# Reading a nanobody interface with a HicB family antitoxin

The starting design is a 116-residue nanobody (VHH), modelled with its three CDR loops against a largely helical surface of the target. That target is a type II toxin-antitoxin system HicB family antitoxin from an Actinomycetes bacterium, possibly just one domain of it.

Target sequence: MKKQYSVLTHEANFTPPDFGSLLQVGEFDTAEEAIACLKRSIDKQLMESLNDGKTPKEAYDQFSLYGEVPIIDGEPRVYVQPYEYAQKRVKELVHLKVIKKLDDYMYLKEQEELKSRKKTD

Starting nanobody: QVQLVESGGGLVQPRGSLRLSCAASGFDLSWYIMSWYRQAPGKEREMVSTIDFFGDVKNYSDSVKGRFTISRDNAKNTVYLHMNSLKPEDTAVYYCNADDGRDNPWGQGTQVTVSS

Predicted complex (target, then binder):
Amino acid sequence: MKKQYSVLTHEANFTPPDFGSLLQVGEFDTAEEAIACLKRSIDKQLMESLNDGKTPKEAYDQFSLYGEVPIIDGEPRVYVQPYEYAQKRVKELVHLKVIKKLDDYMYLKEQEELKSRKKTD
Amino acid sequence: QVQLVESGGGLVQPRGSLRLSCAASGFDLSWYIMSWYRQAPGKEREMVSTIDFFGDVKNYSDSVKGRFTISRDNAKNTVYLHMNSLKPEDTAVYYCNADDGRDNPWGQGTQVTVSS
Repeated sequence: MKKQYSVLTHEANFTPPDFGSLLQVGEFDTAEEAIACLKRSIDKQLMESLNDGKTPKEAYDQFSLYGEVPIIDGEPRVYVQPYEYAQKRVKELVHLKVIKKLDDYMYLKEQEELKSRKKTD
Repeated sequence: QVQLVESGGGLVQPRGSLRLSCAASGFDLSWYIMSWYRQAPGKEREMVSTIDFFGDVKNYSDSVKGRFTISRDNAKNTVYLHMNSLKPEDTAVYYCNADDGRDNPWGQGTQVTVSS
């Protein structure tokens, strides 16, 4: 029995001839589960590139030019744009890293300021 | 190559205003979180303001909140710092910084001097 939704992949820059010829990633009862699967597939590819030392632009280019692009087959149709998600998502992943660095910087500056005040007092 | 160039610094009277610009060349600014830092003589460099990739999230140090506004124009590959209600303690070299999580280039700085 076919579930409500399937998540399939195709190579980037390839227009699939039909869904039956694509590699299946999983099957799901709900659109939300299928969307989560699609997002995890993209996140994994982006994180692999970022962990390999690529810039966010290089990570996106790796996905958009050479990646395994997930799509969702099922009714009612799910409207997700994998390339738009990937471009926004890689920036979100980097933003979290940079915010952590900024928080650490601000903490260290506060400690240095307190030490300097004690020295002058 | 990758380069950030600050401009718009100068001598200004207290309560005056300046607009600093930071123009990027050799790379696309839209892939970077942008920040302004400053360094006064005898002090360590301190963060002034940060703006995210999209211009949606902006942060300011307490010393400049309500007086300074950061903005970006990705089409011009430029980030700005609008400085209002300037005080002598704002006197510093102001540096532009970009960060994409791997590469973190700095500009050469532009001097801002607020006369007392």

Numbering is sequential along each chain, with no antibody scheme applied. In the binder's CDR1, Trp31 lies against target Pro56, Lys57, Tyr60, Gln87 and Lys91, while Ile33 meets target His95 and Val98. CDR2 covers the target helix from Lys88 to His95. CDR3 reaches the target's Gly53–Thr55 loop and forms salt bridges to its Glu58 and Lys101.

All structures and binding outcomes here are computed, not measured, and may be mistaken. Each candidate is compared with the parent sequence, meaning the best design up to that point.

## Candidate 1

What does p.Trp31Ser/p.Gly101Ile do, altering CDR1 and CDR3 together?

Result: The candidate is predicted to bind far worse, and no reliable pose emerges. In the parent sequence, Trp31 fills a broad site and the Gly101 backbone hydrogen-bonds to target Lys97. Serine may leave a cavity and isoleucine may crowd the loop, but this pair cannot separate the effects.

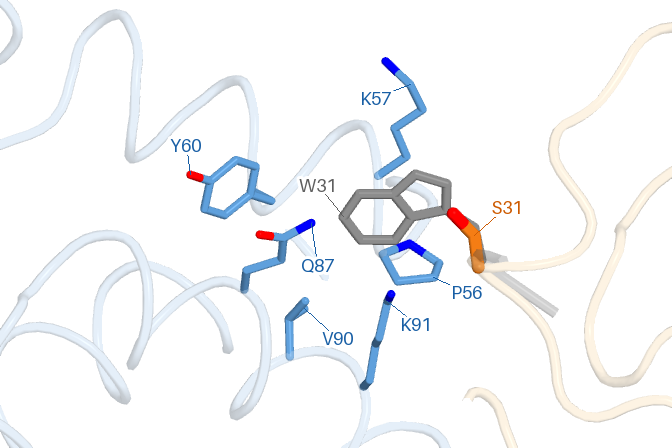
Binder p.Trp31Ser, overlaid on the parent pose near target Pro56, Tyr60 and Lys91, with the old side chain gray, the new one orange and target residues blue. These views use one predicted model apiece and draw its polar contacts as dashes; some don't hold up in repeat predictions, and the text doesn't count them.

## Candidate 2

How does p.Trp31Asn fare in CDR1?

Result: By the model, it is much less likely to bind. The placement of the nanobody becomes uncertain. A small polar amide probably cannot replace the indole's packing against target Pro56, Tyr60 and the hydrocarbon stems of Lys57 and Lys91.

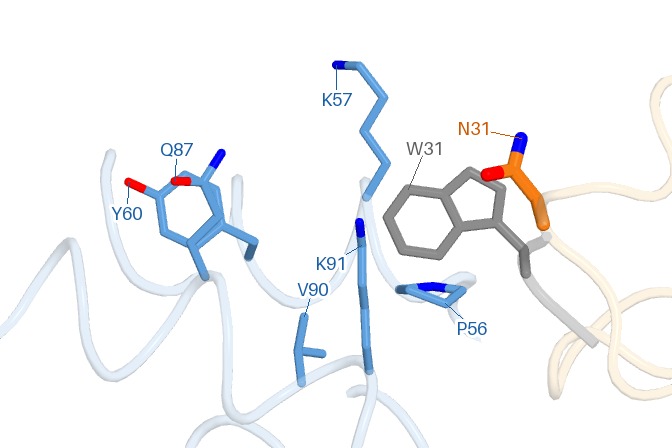
Binder p.Trp31Asn with target Pro56, Lys57, Tyr60 and Lys91.

## Candidate 3

What follows from p.Asn104Gly in CDR3?

Result: This candidate comes out far behind in the prediction. Binder Asn104 only grazes target Lys101, so contacts do not explain why the glycine variant lacks a dependable pose. Added flexibility might unsettle the loop.

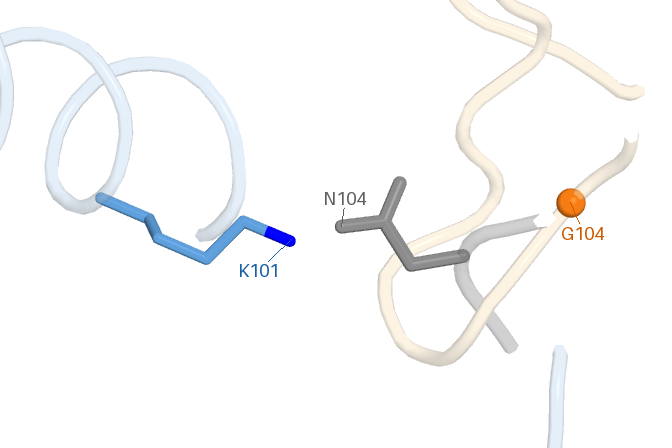
Binder p.Asn104Gly beside target Lys101.

## Candidate 4

What happens with p.Trp31Gly in CDR1?

Result: A much weaker binder is expected. Glycine offers no side chain to the target surface around Pro56 and Tyr60, and the model cannot settle on a complex. Losing the ring's packing is the likely cause.

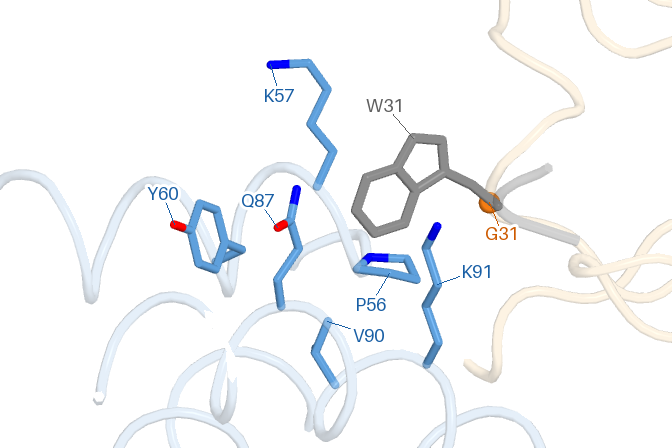
Binder p.Trp31Gly with target Pro56, Tyr60, Gln87 and Lys91.

## Candidate 5

How does p.Asp100Leu in CDR3 compare?

Result: It is predicted to bind more weakly. Aspartate rests against target Thr55 and Pro56, whereas leucine merely brushes these and Val94, and the pose shifts. Binder Asp52 gains a hydrogen bond to target His95, and the CDR2 phenylalanines find new contacts. However, binder Glu44 loses its salt bridge to target Lys109, and binder Ile33 and Asp99 slip off target His95 and Val98, respectively. Extra hydrophobicity here apparently does not repay the rearrangement.

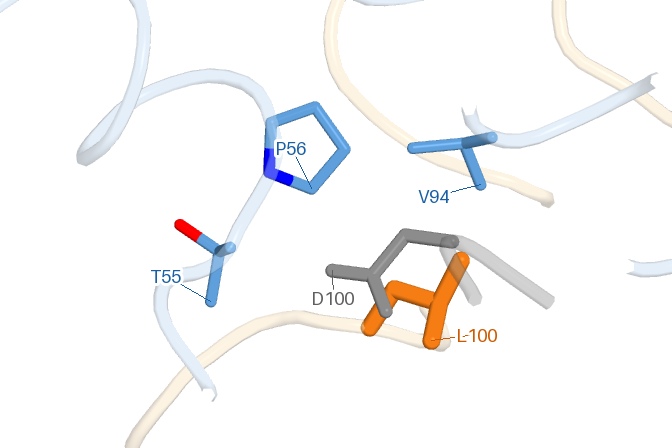
Binder p.Asp100Leu near target Thr55, Pro56 and Val94.

## Candidate 6

What is the effect of p.Phe53Gly/p.Gly101Trp, in CDR2 and CDR3?

Result: The pair is far less likely to bind, by the model, which finds no convincing arrangement. One mutation strips away the ring lying on target Lys91, Val94 and His95. The other adds bulk where the binder backbone approaches target Lys97. Either could be responsible.

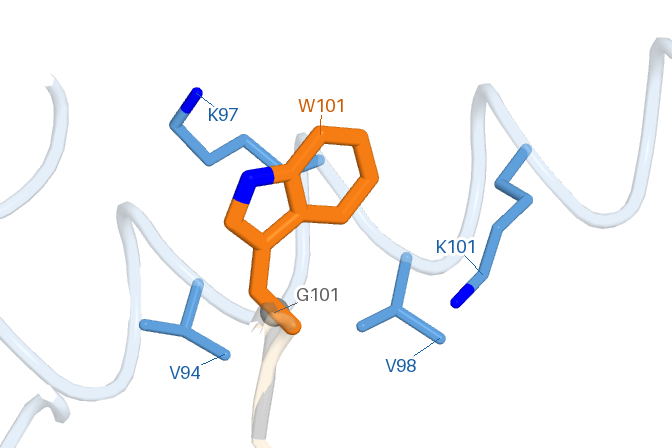
Binder p.Gly101Trp among target Val94, Lys97, Val98 and Lys101.

## Candidate 7

Where does p.Ile33Met/p.Arg102Met, in CDR1 and CDR3, leave the design?

Result: It comes out behind in the prediction. Binder Met33 keeps target His95 and Val98 and adds Ile99. Binder Met102 lies against target Gly53 and Thr55, but cannot make arginine's hydrogen bond to the Gly53 backbone or its salt bridge to target Glu58. Those polar losses may outweigh the added packing, though neither mutation is tested alone.

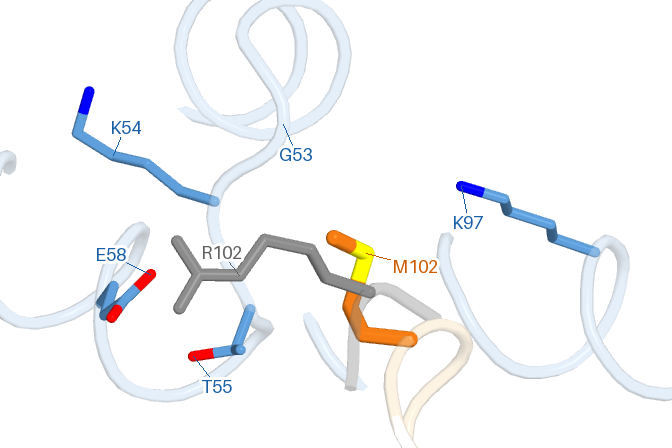
Binder p.Arg102Met with target Gly53, Thr55 and Glu58.

## Candidate 8

What does p.Asp103Glu do in CDR3?

Result: The model expects a weaker binder. The charge is unchanged, but aspartate's faint touch on target Thr55 gives way to no consistent contact, while binder Thr50 picks up target Leu102. These small changes do not readily account for the outcome.

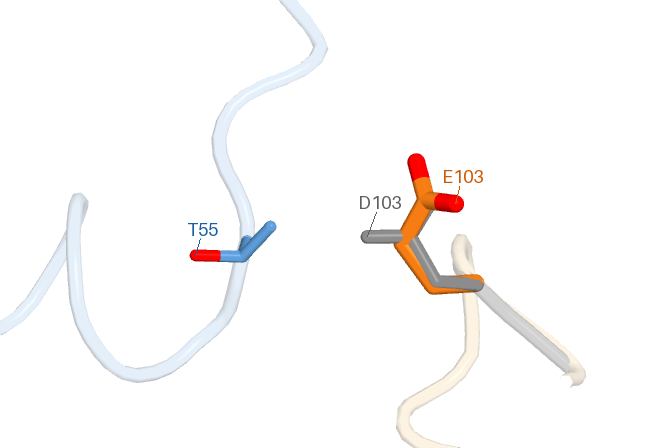
Binder p.Asp103Glu near target Thr55.

## Candidate 9

How does p.Arg102Asn fare in CDR3?

Result: This candidate is predicted to bind worse, and its pose is uncertain. Asparagine can hydrogen-bond, but it is short and neutral. It probably cannot reproduce arginine's reach across target Thr55 to the Gly53 backbone and Glu58.

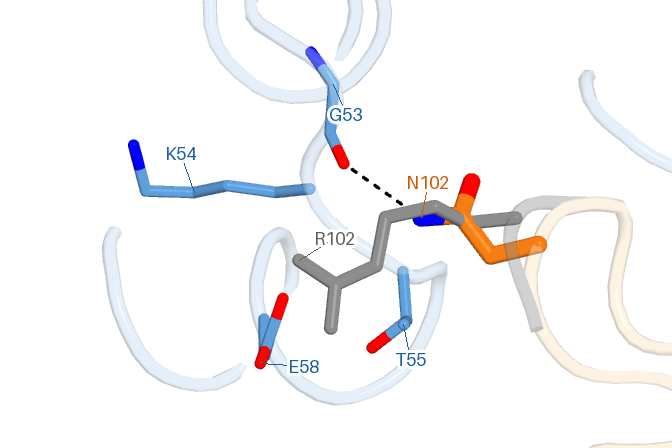
Binder p.Arg102Asn with target Gly53, Lys54, Thr55 and Glu58.

## Candidate 10

What happens with p.Trp31Phe in CDR1?

Result: Binding is predicted to be far weaker, with no trustworthy complex. Phenylalanine is aromatic too, but smaller. The site between target Pro56, Tyr60 and Lys91 seems to need the size and shape of the whole indole.

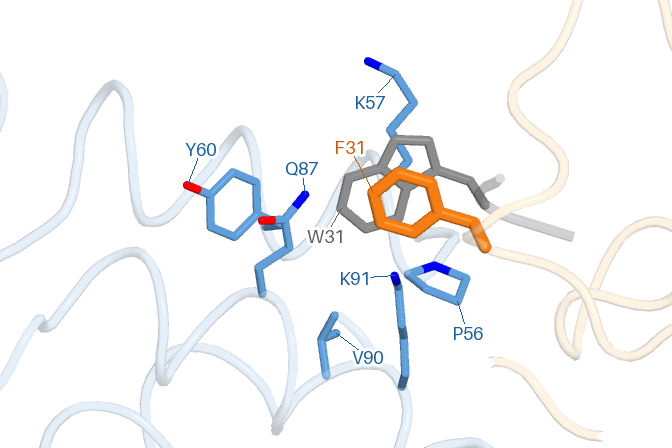
Binder p.Trp31Phe with target Pro56, Tyr60, Val90 and Lys91.

## Candidate 11

How does p.Ile33Leu in CDR1 compare?

Result: It comes out about level in the prediction, and the parent sequence is kept. Leucine retains the contact with target Val98 but gives up His95. This suggests that the hydrophobic contact with Val98 is the more useful part of this position's job.

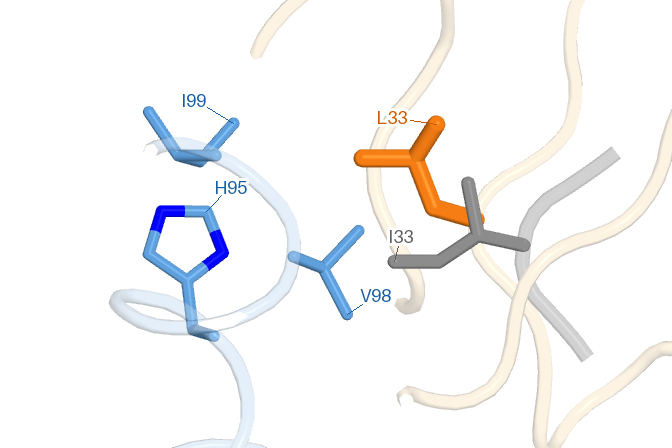
Binder p.Ile33Leu beside target His95, Val98 and Ile99.

## Candidate 12

What follows from p.Trp31Arg in CDR1?

Result: By the model, the candidate is much less likely to bind, and its docking is unresolved. Arginine is large but lacks the indole's broad nonpolar face, the feature that every substitute here seems to miss. Its positive charge may also be unwelcome between target Lys57 and Lys91.

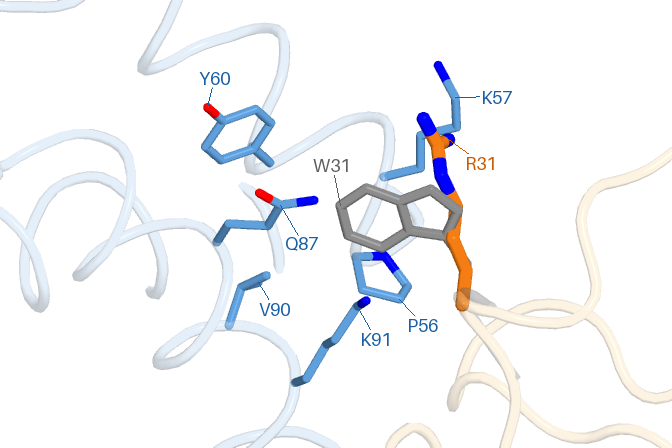
Binder p.Trp31Arg, overlaid on the parent pose, with target Lys57, Tyr60 and Lys91.

## Candidate 13

What is the effect of p.Phe53Leu in CDR2?

Result: It is predicted to bind better and becomes the parent sequence. Leucine covers the same target residues as phenylalanine: Lys91, Val94 and His95. Binder Trp31 now also reaches target Val90, so the smaller residue may let it seat more snugly. The gain comes even though binder Arg102 loses its salt bridge to target Glu58.

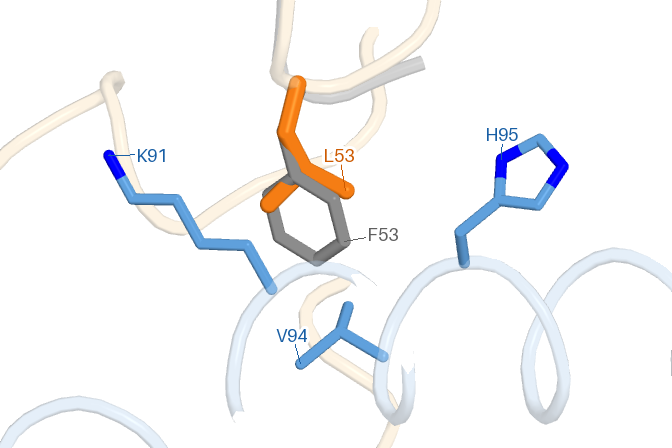
Binder p.Phe53Leu against target Lys91, Val94 and His95.

## Candidate 14

What does p.Ser30Phe do in CDR1?

Result: The candidate is expected to be a stronger binder, and Phe30 is carried forward with Leu53. Serine's backbone hydrogen bond to target Lys91 is replaced by ring packing on target Gln87 and Lys91, whose long side chains offer nonpolar surface. Binder Leu53 now makes a backbone hydrogen bond to that lysine, while losing touch with target His95. More packing with no net loss of that bond plausibly explains the gain.

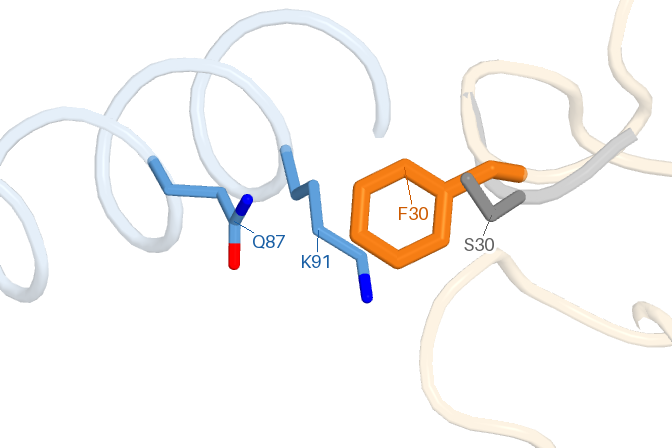
Binder p.Ser30Phe against target Gln87 and Lys91.

## Candidate 15

How does p.Phe30Leu/p.Gly101Lys fare, in CDR1 and CDR3?

Result: The pair falls far behind in the prediction and yields no credible pose. Leucine offers target Gln87 and Lys91 less surface than the ring does, while the new lysine puts bulk and positive charge near target Lys97. The share due to each is unknown.

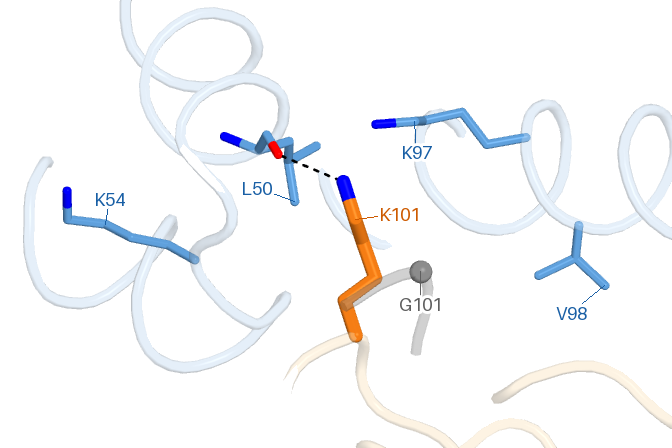
Binder p.Gly101Lys among target Leu50, Lys54, Lys97 and Val98.

## Candidate 16

Where does p.Ile33Val/p.Lys58Tyr, in CDR1 and CDR2, leave the design?

Result: It is predicted to bind more tightly, and both mutations join the parent sequence. Binder Ile33, which by now touches target His95, Val98 and Ile99, shrinks to a valine touching only Val98. Binder Tyr58 keeps lysine's contact with target Ile99 and adds His95, while binder Met47 regains target Leu102. The ring may cover what valine vacates, but neither mutation can be credited separately.

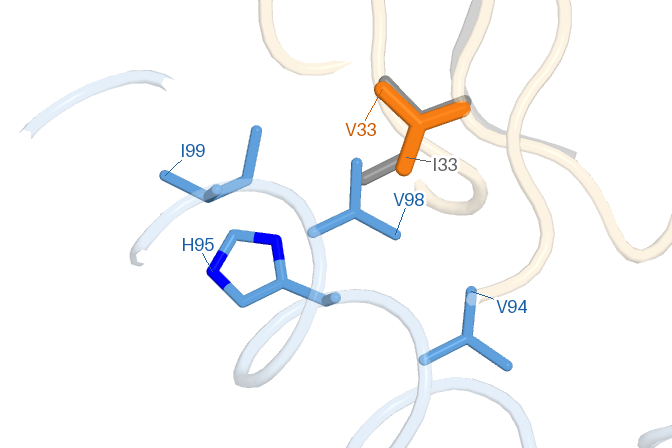
Binder p.Ile33Val with target Val94, His95, Val98 and Ile99.

## Candidate 17

What happens with p.Phe54His in CDR2?

Result: Predicted binding is essentially unchanged, so Phe54 stays. Histidine keeps target Lys91 but loses Glu92. Binder Tyr58 trades target His95 for packing on Leu102 and a hydrogen bond to Asp103, and binder Met47 leaves that leucine. The gains and losses appear to cancel.

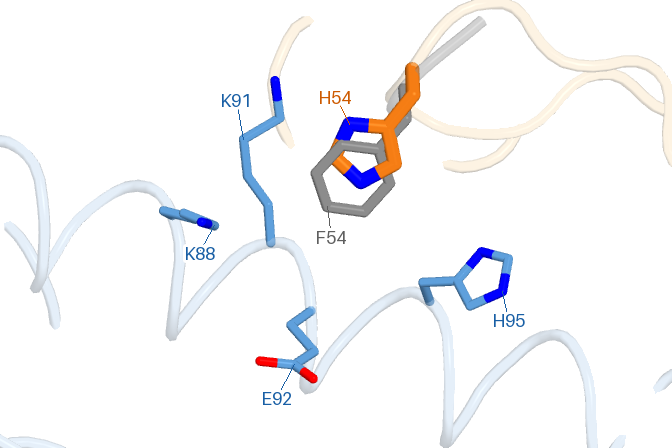
Binder p.Phe54His near target Lys88, Lys91, Glu92 and His95.

## Candidate 18

How does p.Gly101Glu in CDR3 compare?

Result: A far weaker binder is expected, with no well-defined pose. Glutamate might seem a good partner for target Lys97, but the parent sequence bonds to that lysine through its backbone. This single mutation, consistent with the earlier paired ones, suggests that the position needs glycine's small size or backbone freedom.

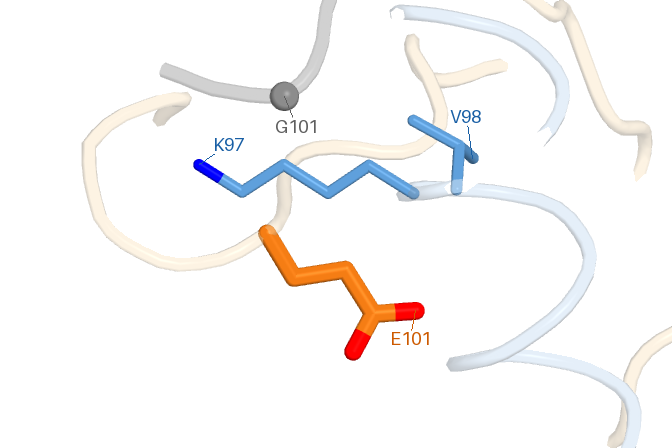
Binder p.Gly101Glu, overlaid on the parent pose, beside target Lys97 and Val98.

## The resulting design

The best design overall is candidate 16, carrying p.Ser30Phe/p.Ile33Val/p.Phe53Leu/p.Lys58Tyr. It is predicted to bind far better than the starting nanobody, and its interface is modelled with confidence.

Final nanobody: QVQLVESGGGLVQPRGSLRLSCAASGFDLFWYVMSWYRQAPGKEREMVSTIDLFGDVYNYSDSVKGRFTISRDNAKNTVYLHMNSLKPEDTAVYYCNADDGRDNPWGQGTQVTVSS

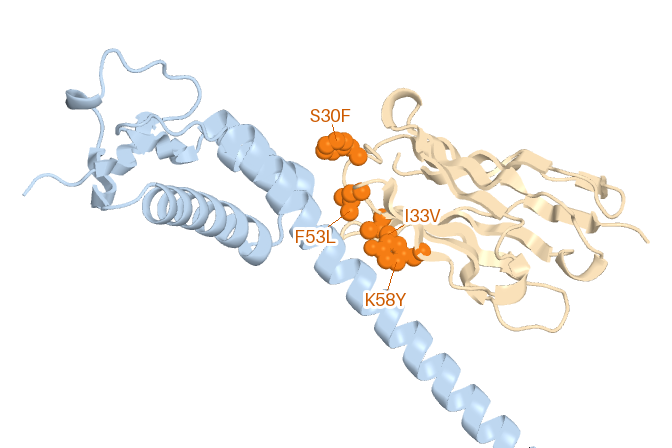
The whole final complex, with the target pale blue, the binder pale orange and side chains that differ from the start as orange spheres.

## What this target wants from a binder

The predictions favor nonpolar cover along the target helix that runs through Gln87, Lys91, His95 and Val98. Tryptophan at binder position 31 appears central, bridging that helix and the target's Pro56–Tyr60 region. Around it, the model prefers phenylalanine to serine at 30 and leucine to phenylalanine at 53. Position 33 suits an aliphatic residue on target Val98, with valine favored in combination with binder Tyr58. Position 54 accepts either phenylalanine or histidine.

In CDR3, the predictions favor glycine at 101 for the backbone bond to target Lys97, and arginine at 102, which bonds to the target's Gly53 backbone. Binder Asp99 forms a salt bridge with target Lys101. In the framework, binder Met47 rests on target Leu102, Tyr105 and Met106, and binder Tyr60 hydrogen-bonds to target Asp103. These last three binder positions are never mutated, so their value is untested.

The predictions argue most strongly against replacing binder Trp31, adding a side chain at Gly101 or putting glycine at 104. They also disfavor leucine at 100, glutamate at 103 and asparagine at 102. Overall, they favor refining the packing of CDR1 and CDR2 around the tryptophan while leaving CDR3 as it is.